Biochemist: The target is the FAD-binding FR-type domain of the dihydroorotate dehydrogenase B (NAD(+)) electron transfer subunit homolog from Thermotoga maritima.

Its sequence is: GGTALNEIVKKVKIAEDVFDFWIHSPSVSKEARPGQFVVIRLHEKGERIPLTVADTKPEEGLFRMVVKVVGKTTHELSLKKEGDTILDVVGPLGNPSEI

The starting design, a 68-residue minibinder, is: SKKMEEASKKILKRHLKGATPEERKIIIAFFAGKLPEYYEDLEKKEPKVYEKIKAIIDEIFDAQLALQ

Modelled complex:
């Protein structure tokens, strides 16, 4: 029962090669600021890629990624469906005031 | 978390010490959140810088997973 960690809760195709994802990750949703990014891995042998956090809903444990298909891993992500999970989501990263 | 942020900052600083001044500018801009969505394109355009950023990403990723 309930929403799984790193589950794709909502997926909307917003252009031919652009997808809007809402991901269940309570920690990222609470810690991320707009403009920071996460690093994801879709499966154990997958490449680790960075993706911008476009929005958050911390009370729902959700964060938003708007993904343009530009290579193998973003293409693979674009084929996933609502209810699928992403193996690993790490972040947030990308805060110049703290570097 | 604070522990994760400290670990990630330490990793980034170590890799920056080994980079040229020009590489440091690109790496700092990347980890400040500039242009992460173009990472897969970077492999083609700037393969040496891509490999340095990938090494940092891989190390930060593994360190944060170990802390979870």
């Amino acid at each position: 029962g309930g929403t799984a960690l790193n589950e794709i809760v909502k997926k909307v195709k917003i252009a031919e090669d652009v997808f809007d994802f809402w991901i269940h990750s309570p920690s990222v949703s609470k810690e991320a600021r707009p403009g920071q990014f996460v690093v994801i891995r879709l499966h154990e042998k997958g490449e680790r890629i960075p993706l911008t956090v476009a929005d958050t809903k911390p009370e729902e444990g959700l964060f938003r990624m708007v993904v343009k298909v530009v290579g193998k891993t973003t293409h693979e992500l674009s084929l996933k469906k609502e209810g699928d999970t992403i193996l690993d989501v790490v972040g947030p990263l990308g805060n110049p005031s703290e570097i | 978390s604070k522990k994760m942020e400290e670990a990630s900052k330490k990793i980034l600083k170590r890799h920056l010490k080994g980079a040229t001044p020009e590489e440091r500018k690109i790496i700092i801009a990347f980890f400040a959140g500039k242009l992460p969505e173009y990472y897969e394109d970077l492999e083609k355009k700037e393969p040496k810088v891509y490999e340095k950023i990938k090494a940092i990403i891989d190390e930060i990723f593994d360190a944060q997973l170990a802390l979870q």

How does it sit?

Structural biologist: All the structures and outcomes here are computed predictions, untested by experiment. The binder's fourth helix lays I57, F61 and L65 across a strand surface around target V39 and V90, while its D58 and D62 form salt bridges with target R48. Binder F30, F31, P36 and Y39 gather around target F37 and P50.

Biochemist: What does the first trial, Y39→D, do?

Structural biologist: The tyrosine, in binder helix 3, rests against target I49 and P50. With aspartate, the design ranks worse, so the start remains the incumbent, our best design so far. D39 finds no lasting contact, probably because a short, charged side chain cannot cover that nonpolar patch.

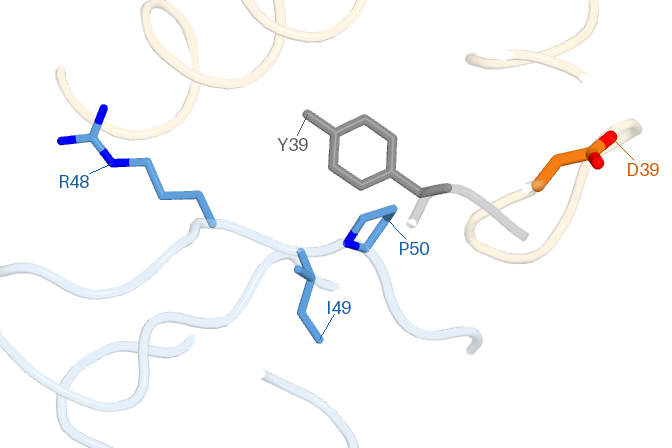
Y39→D near target R48, I49 and P50, with the old side chain gray, the new one orange and target residues blue. These views use one predicted model apiece and draw its polar contacts as dashes; the text follows the consensus of the predictions, so the two can differ.

Biochemist: And P36→V?

Structural biologist: This loop proline touches target F37 and P50. The variant is expected to be a much stronger binder and becomes the incumbent. Valine keeps both contacts and adds target T52. Its compact, branched shape may fill the site better, and removing proline may let the loop settle.

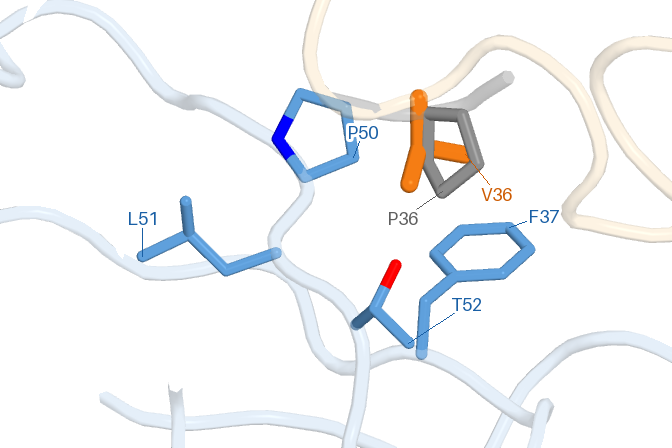
P36→V beside target F37, P50, L51 and T52.

Biochemist: What about I28→V/E37→Q/E40→T?

Structural biologist: Binder I28, in helix 2, meets target I99, and loop residue E37 grazes target T52 and V70. Binder E40, in helix 3, hydrogen-bonds along target G71 to T74. The modelled interface improves slightly, and all three substitutions carry forward. V28 keeps its contact, Q37 has no steady partner, and T40 only brushes target V70, while binder V36 gains target L51. Shedding charges that are costly to bury might offset the lost hydrogen bonds, but no single substitution can take the credit.

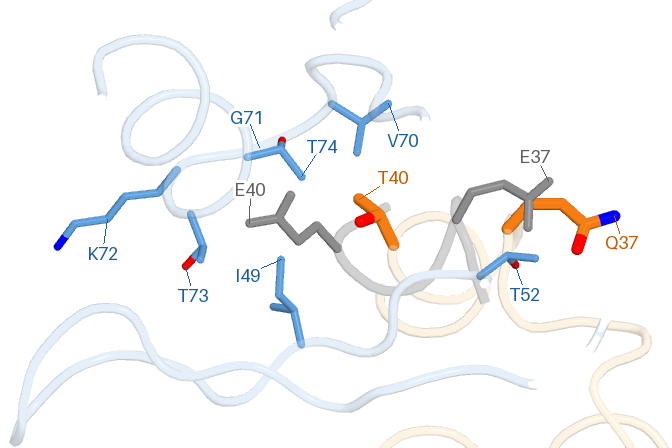
E40→T and E37→Q with target I49, T52 and V70 through T74.

Biochemist: What happens with the reversal, V28→I?

Structural biologist: The valine lies against target I99. The ranking is essentially unchanged, so V28 stays. Isoleucine makes the same contact, which suggests that the previous small gain owes more to binder positions 37 or 40.

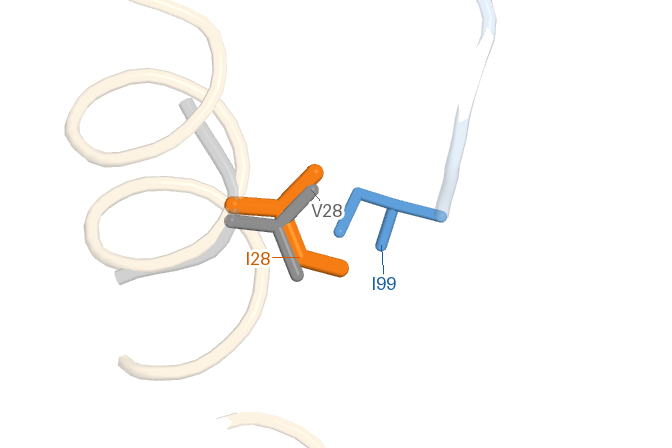
V28→I next to target I99.

Biochemist: How does A32→H/V36→L/D62→E fare?

Structural biologist: Binder A32, in helix 2, skims target G94 to P96, V36 sits on target F37, P50 and L51, and D62 pairs with target R48. The combination ranks far worse. H32 contacts target N95, L36 trades target L51 for T52, and E62 keeps the salt bridge. Binder V28 and I57 lose target I99 and P50, respectively. Added bulk may displace these neighbours, though the blame cannot be divided.

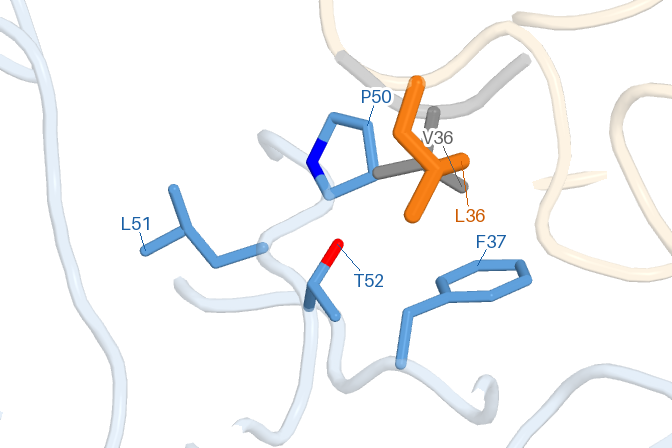
V36→L among target F37, P50, L51 and T52.

Biochemist: And L12→I?

Structural biologist: This helix 1 leucine also leans on target I99. Predicted binding is about the same, and the incumbent stands. Isoleucine scarcely reaches that residue, so close packing here seems dispensable.

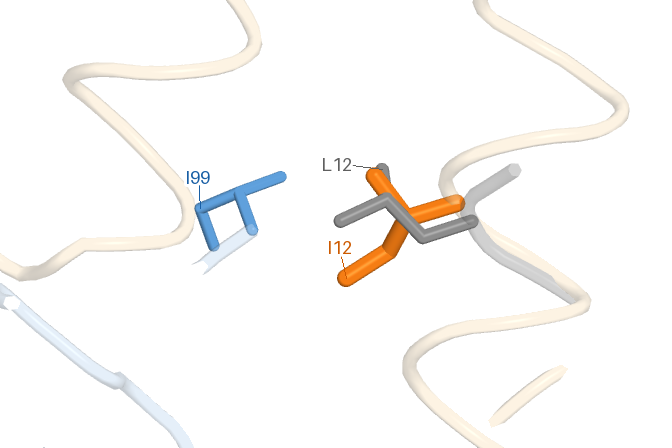
L12→I beside target I99.

Biochemist: What does L65→K do?

Structural biologist: The leucine, in helix 4, covers target D88 and V90. The design ranks level with the incumbent and is not adopted. Lysine keeps both contacts and adds a salt bridge to target D88. Its aliphatic stem probably stands in for leucine, while the charge pair may only repay the cost of shedding water.

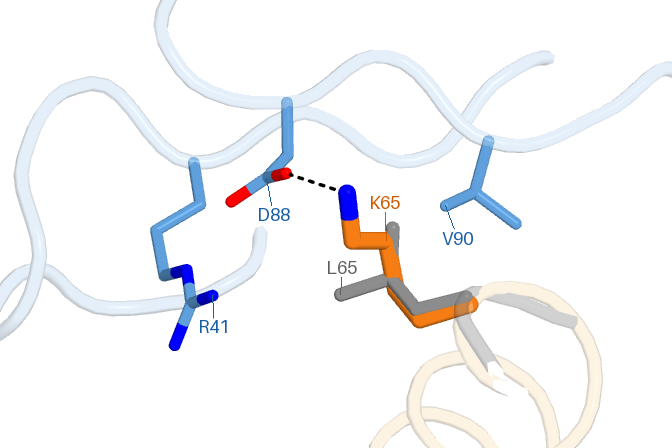
L65→K with target R41, D88 and V90.

Biochemist: How about A32→L?

Structural biologist: The alanine lightly touches the target's G94 to P96 stretch. The substitution is predicted to impair binding. Leucine presses against target N95, with a hydrogen bond between their backbones, but binder V28 loses target I99. That loss also accompanies histidine here, hinting that a large side chain shifts helix 2.

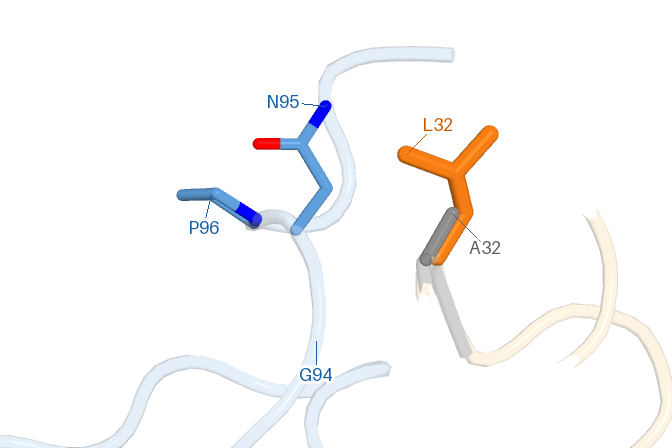
A32→L against target G94, N95 and P96.

Biochemist: What comes of F30→I/Y50→H/F61→W?

Structural biologist: Binder F30, in helix 2, rests on target P50. In helix 4, Y50 grazes target E47, and F61 nestles among target V39, R41, R48, D88 and V90. The modelled interface deteriorates sharply. I30 merely brushes target F37, and H50 has no stable contact. W61 adds target I40, but the salt bridge from binder D62 to target R48 disappears. An oversized ring at 61 and lost packing at 30 are both plausible causes.

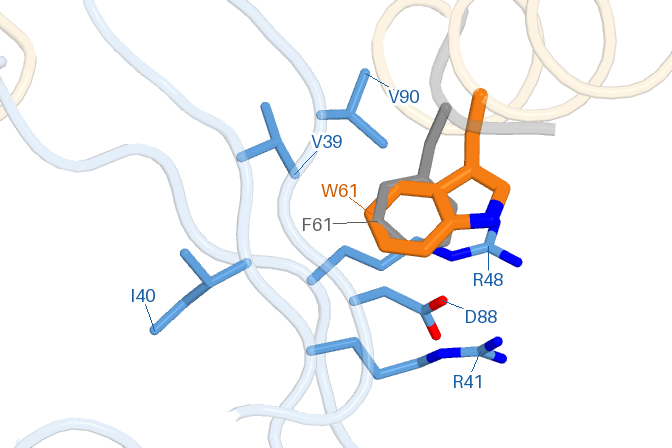
F61→W amid target V39, I40, R41, R48, D88 and V90.

Biochemist: And Y39→F/D58→Q/Q64→V?

Structural biologist: Binder Y39 touches target P50, while in helix 4, D58 pairs with target R48 and Q64 lies on target V90. This variant is expected to be a much weaker binder. No reliable bound arrangement emerges, so there are no new contacts to interpret. Removing the charge at 58 may contribute, but the trial does not isolate it.

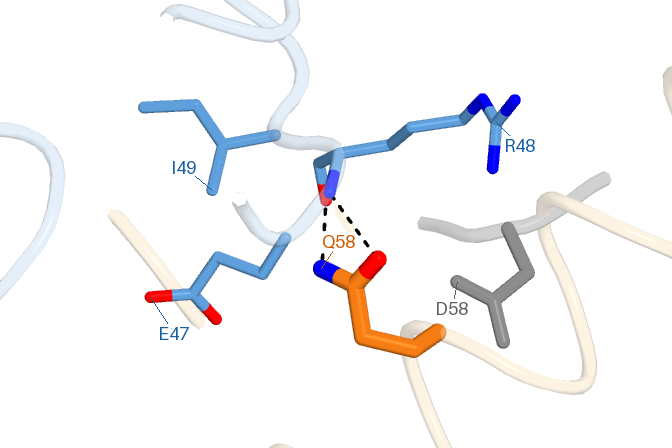
D58→Q near target E47, R48 and I49, with the old binder laid onto the new pose.

Biochemist: What about K9→H/F61→Y/Q68→Y?

Structural biologist: Binder K9, in helix 1, contacts target E98, F61 occupies the site around target V39, and the terminal Q68 skims target V89 and V90. The design ranks far worse. H9 moves to target I99, and Y68 finds no steady partner. Y61 hydrogen-bonds to target R41 and D88 but leaves V39. The hydroxyl may draw the ring away from its nonpolar seat.

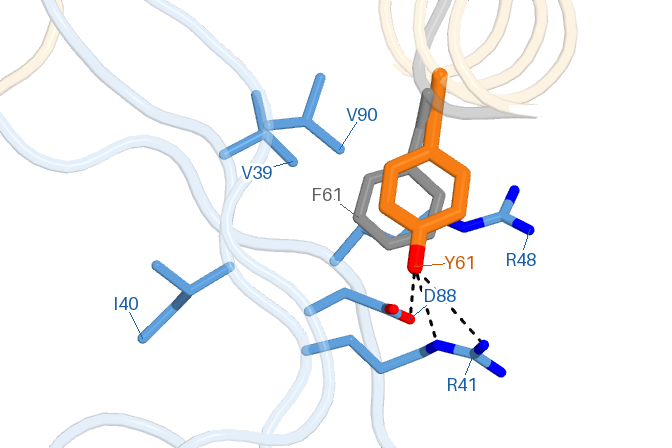
F61→Y with target V39, R41, R48, D88 and V90.

Biochemist: What does K9→H do alone?

Structural biologist: Again, the lysine starts against target E98. The modelled interface is about as good as before, and K9 stays. Histidine touches target E98 and I99. This points to the other substitutions in the previous trial, more probably the one at the well-packed position 61.

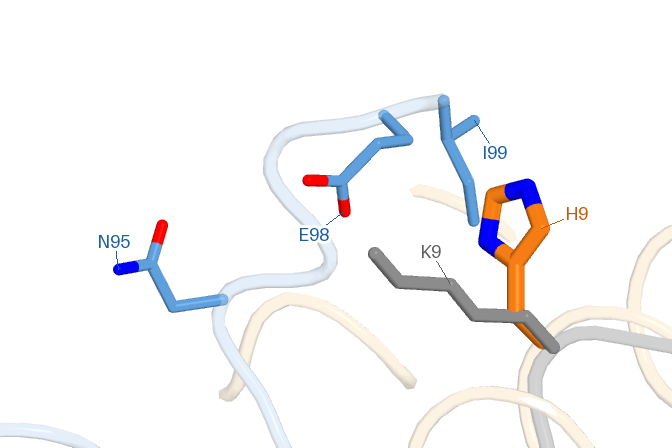
K9→H near target N95, E98 and I99.

Biochemist: And F61→N?

Structural biologist: The ring lies between target V39 and V90 and the side chains of R41, R48 and D88. This substitution is predicted to impair binding severely. Asparagine hydrogen-bonds to target D88 and still touches V90, but the binder shifts, its F30 losing target P50 and its F31 losing target F37. The phenyl ring apparently anchors the wider interface in a way a small polar group cannot.

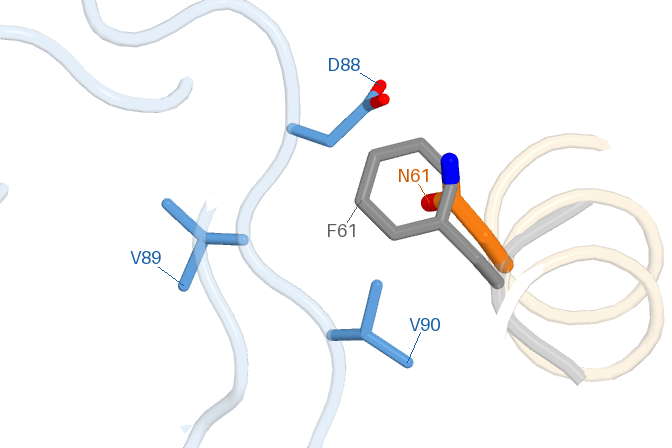
F61→N by target D88, V89 and V90, with the old binder superimposed on the new pose.

Biochemist: How does K9→H/L16→V/I57→E turn out?

Structural biologist: In binder helix 1, K9 meets target E98 and L16 grazes target I99. In helix 4, I57 covers target V39 and P50. The variant ranks far worse and cannot be placed on the target with confidence. Since K9→H alone is neutral, I suspect the charge introduced onto a nonpolar patch at 57, although L16→V could also matter.

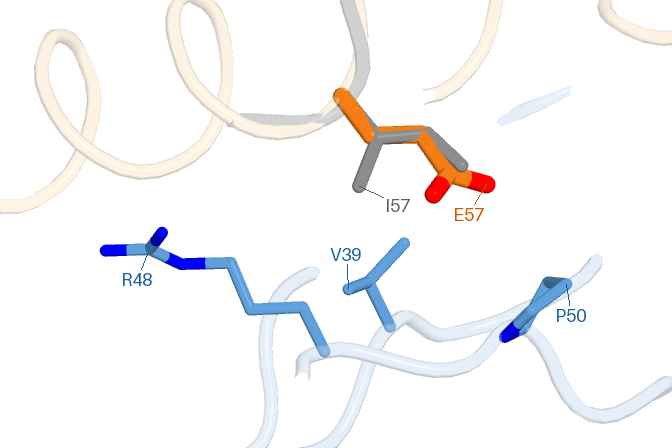
I57→E beside target V39, R48 and P50.

Biochemist: What happens with Q64→Y?

Structural biologist: The glutamine lies against target V90. Predicted binding hardly changes, and the incumbent holds. Tyrosine keeps that contact. Binder M4 gains target G91 to L93 while binder L65 loses target D88, so the changes may cancel.

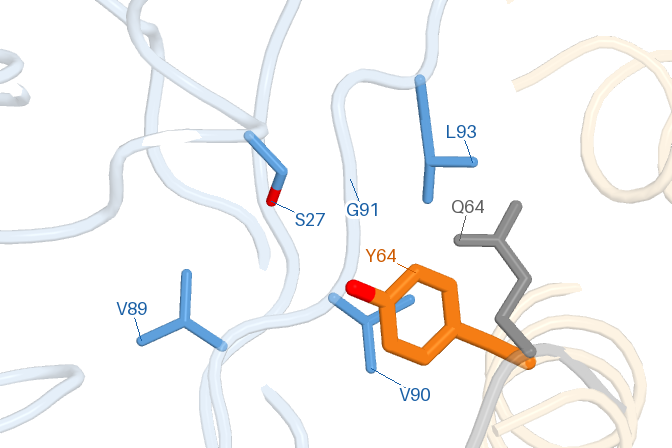
Q64→Y with target S27, V89, V90, G91 and L93.

Biochemist: And Q64→L?

Structural biologist: This replaces the same glutamine on target V90. The design is expected to be a stronger binder and becomes the incumbent. Leucine has the same partner, so the contacts alone do not explain the gain. Its aliphatic side chain probably matches that valine better than a polar amide or a bulky phenol does.

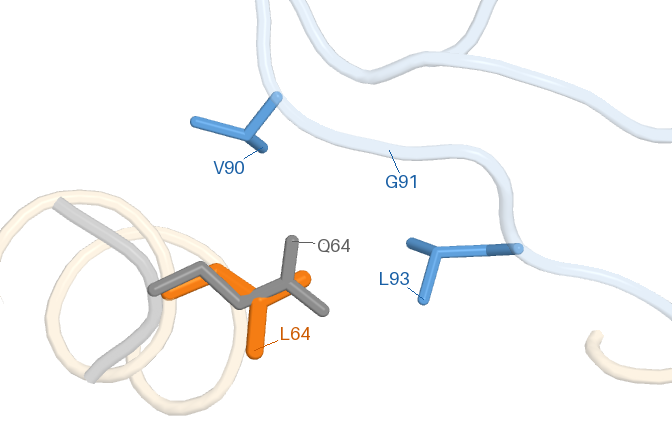
Q64→L beside target V90, G91 and L93.

Biochemist: What about S1→H/V36→K/F61→M?

Structural biologist: Binder S1 makes a backbone hydrogen bond to target E31, V36 sits on target F37, P50 and L51, and F61 fills the site between target V39 and V90. The modelled interface deteriorates greatly. H1 still bonds to target E31, and M61 retains the ring's partners, but K36 abandons valine's for target T52. A charge at that nonpolar site is a likely cause, though flexible methionine may also replace the ring poorly.

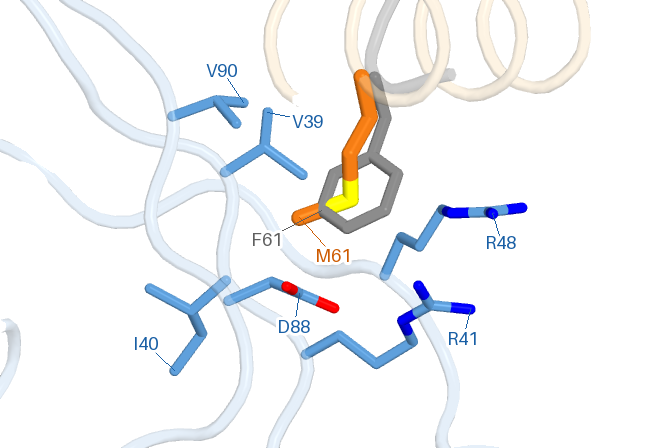
F61→M among target V39, I40, R41, R48, D88 and V90.

Biochemist: Which design is best overall?

Structural biologist: The one carrying I28→V/P36→V/E37→Q/E40→T/Q64→L. It ranks far better than the start, and its interface is predicted with confidence.

Its sequence is: SKKMEEASKKILKRHLKGATPEERKIIVAFFAGKLVQYYTDLEKKEPKVYEKIKAIIDEIFDALLALQ

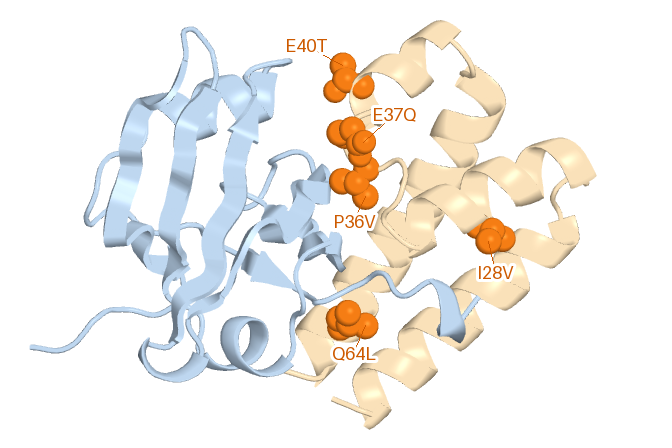
The final complex, with the target pale blue, the binder pale orange and side chains that differ from the start as orange spheres.

Biochemist: So what does this target want from a binder?

Structural biologist: The predictions favor nonpolar side chains of well-matched size. The clearest cases are phenylalanine at binder position 61, between target V39 and V90, valine at 36 against target F37 and P50, and leucine at 64 on target V90. They also favor tyrosine over aspartate at 39 and a small residue at 32. Binder F30 and I57 on target P50, and the acidic residues facing target R48, look worth keeping, though they change only in combined trials. Binder positions 9, 12, 28 and 65 tolerate the alternatives tried.

The predictions argue against bulk at 32, a small polar residue at 61 and, less directly, larger rings at 61 or charges at 36 and 57. On this surface, an extra hydrogen bond or salt bridge is not expected to help by default, least of all when it costs hydrophobic packing.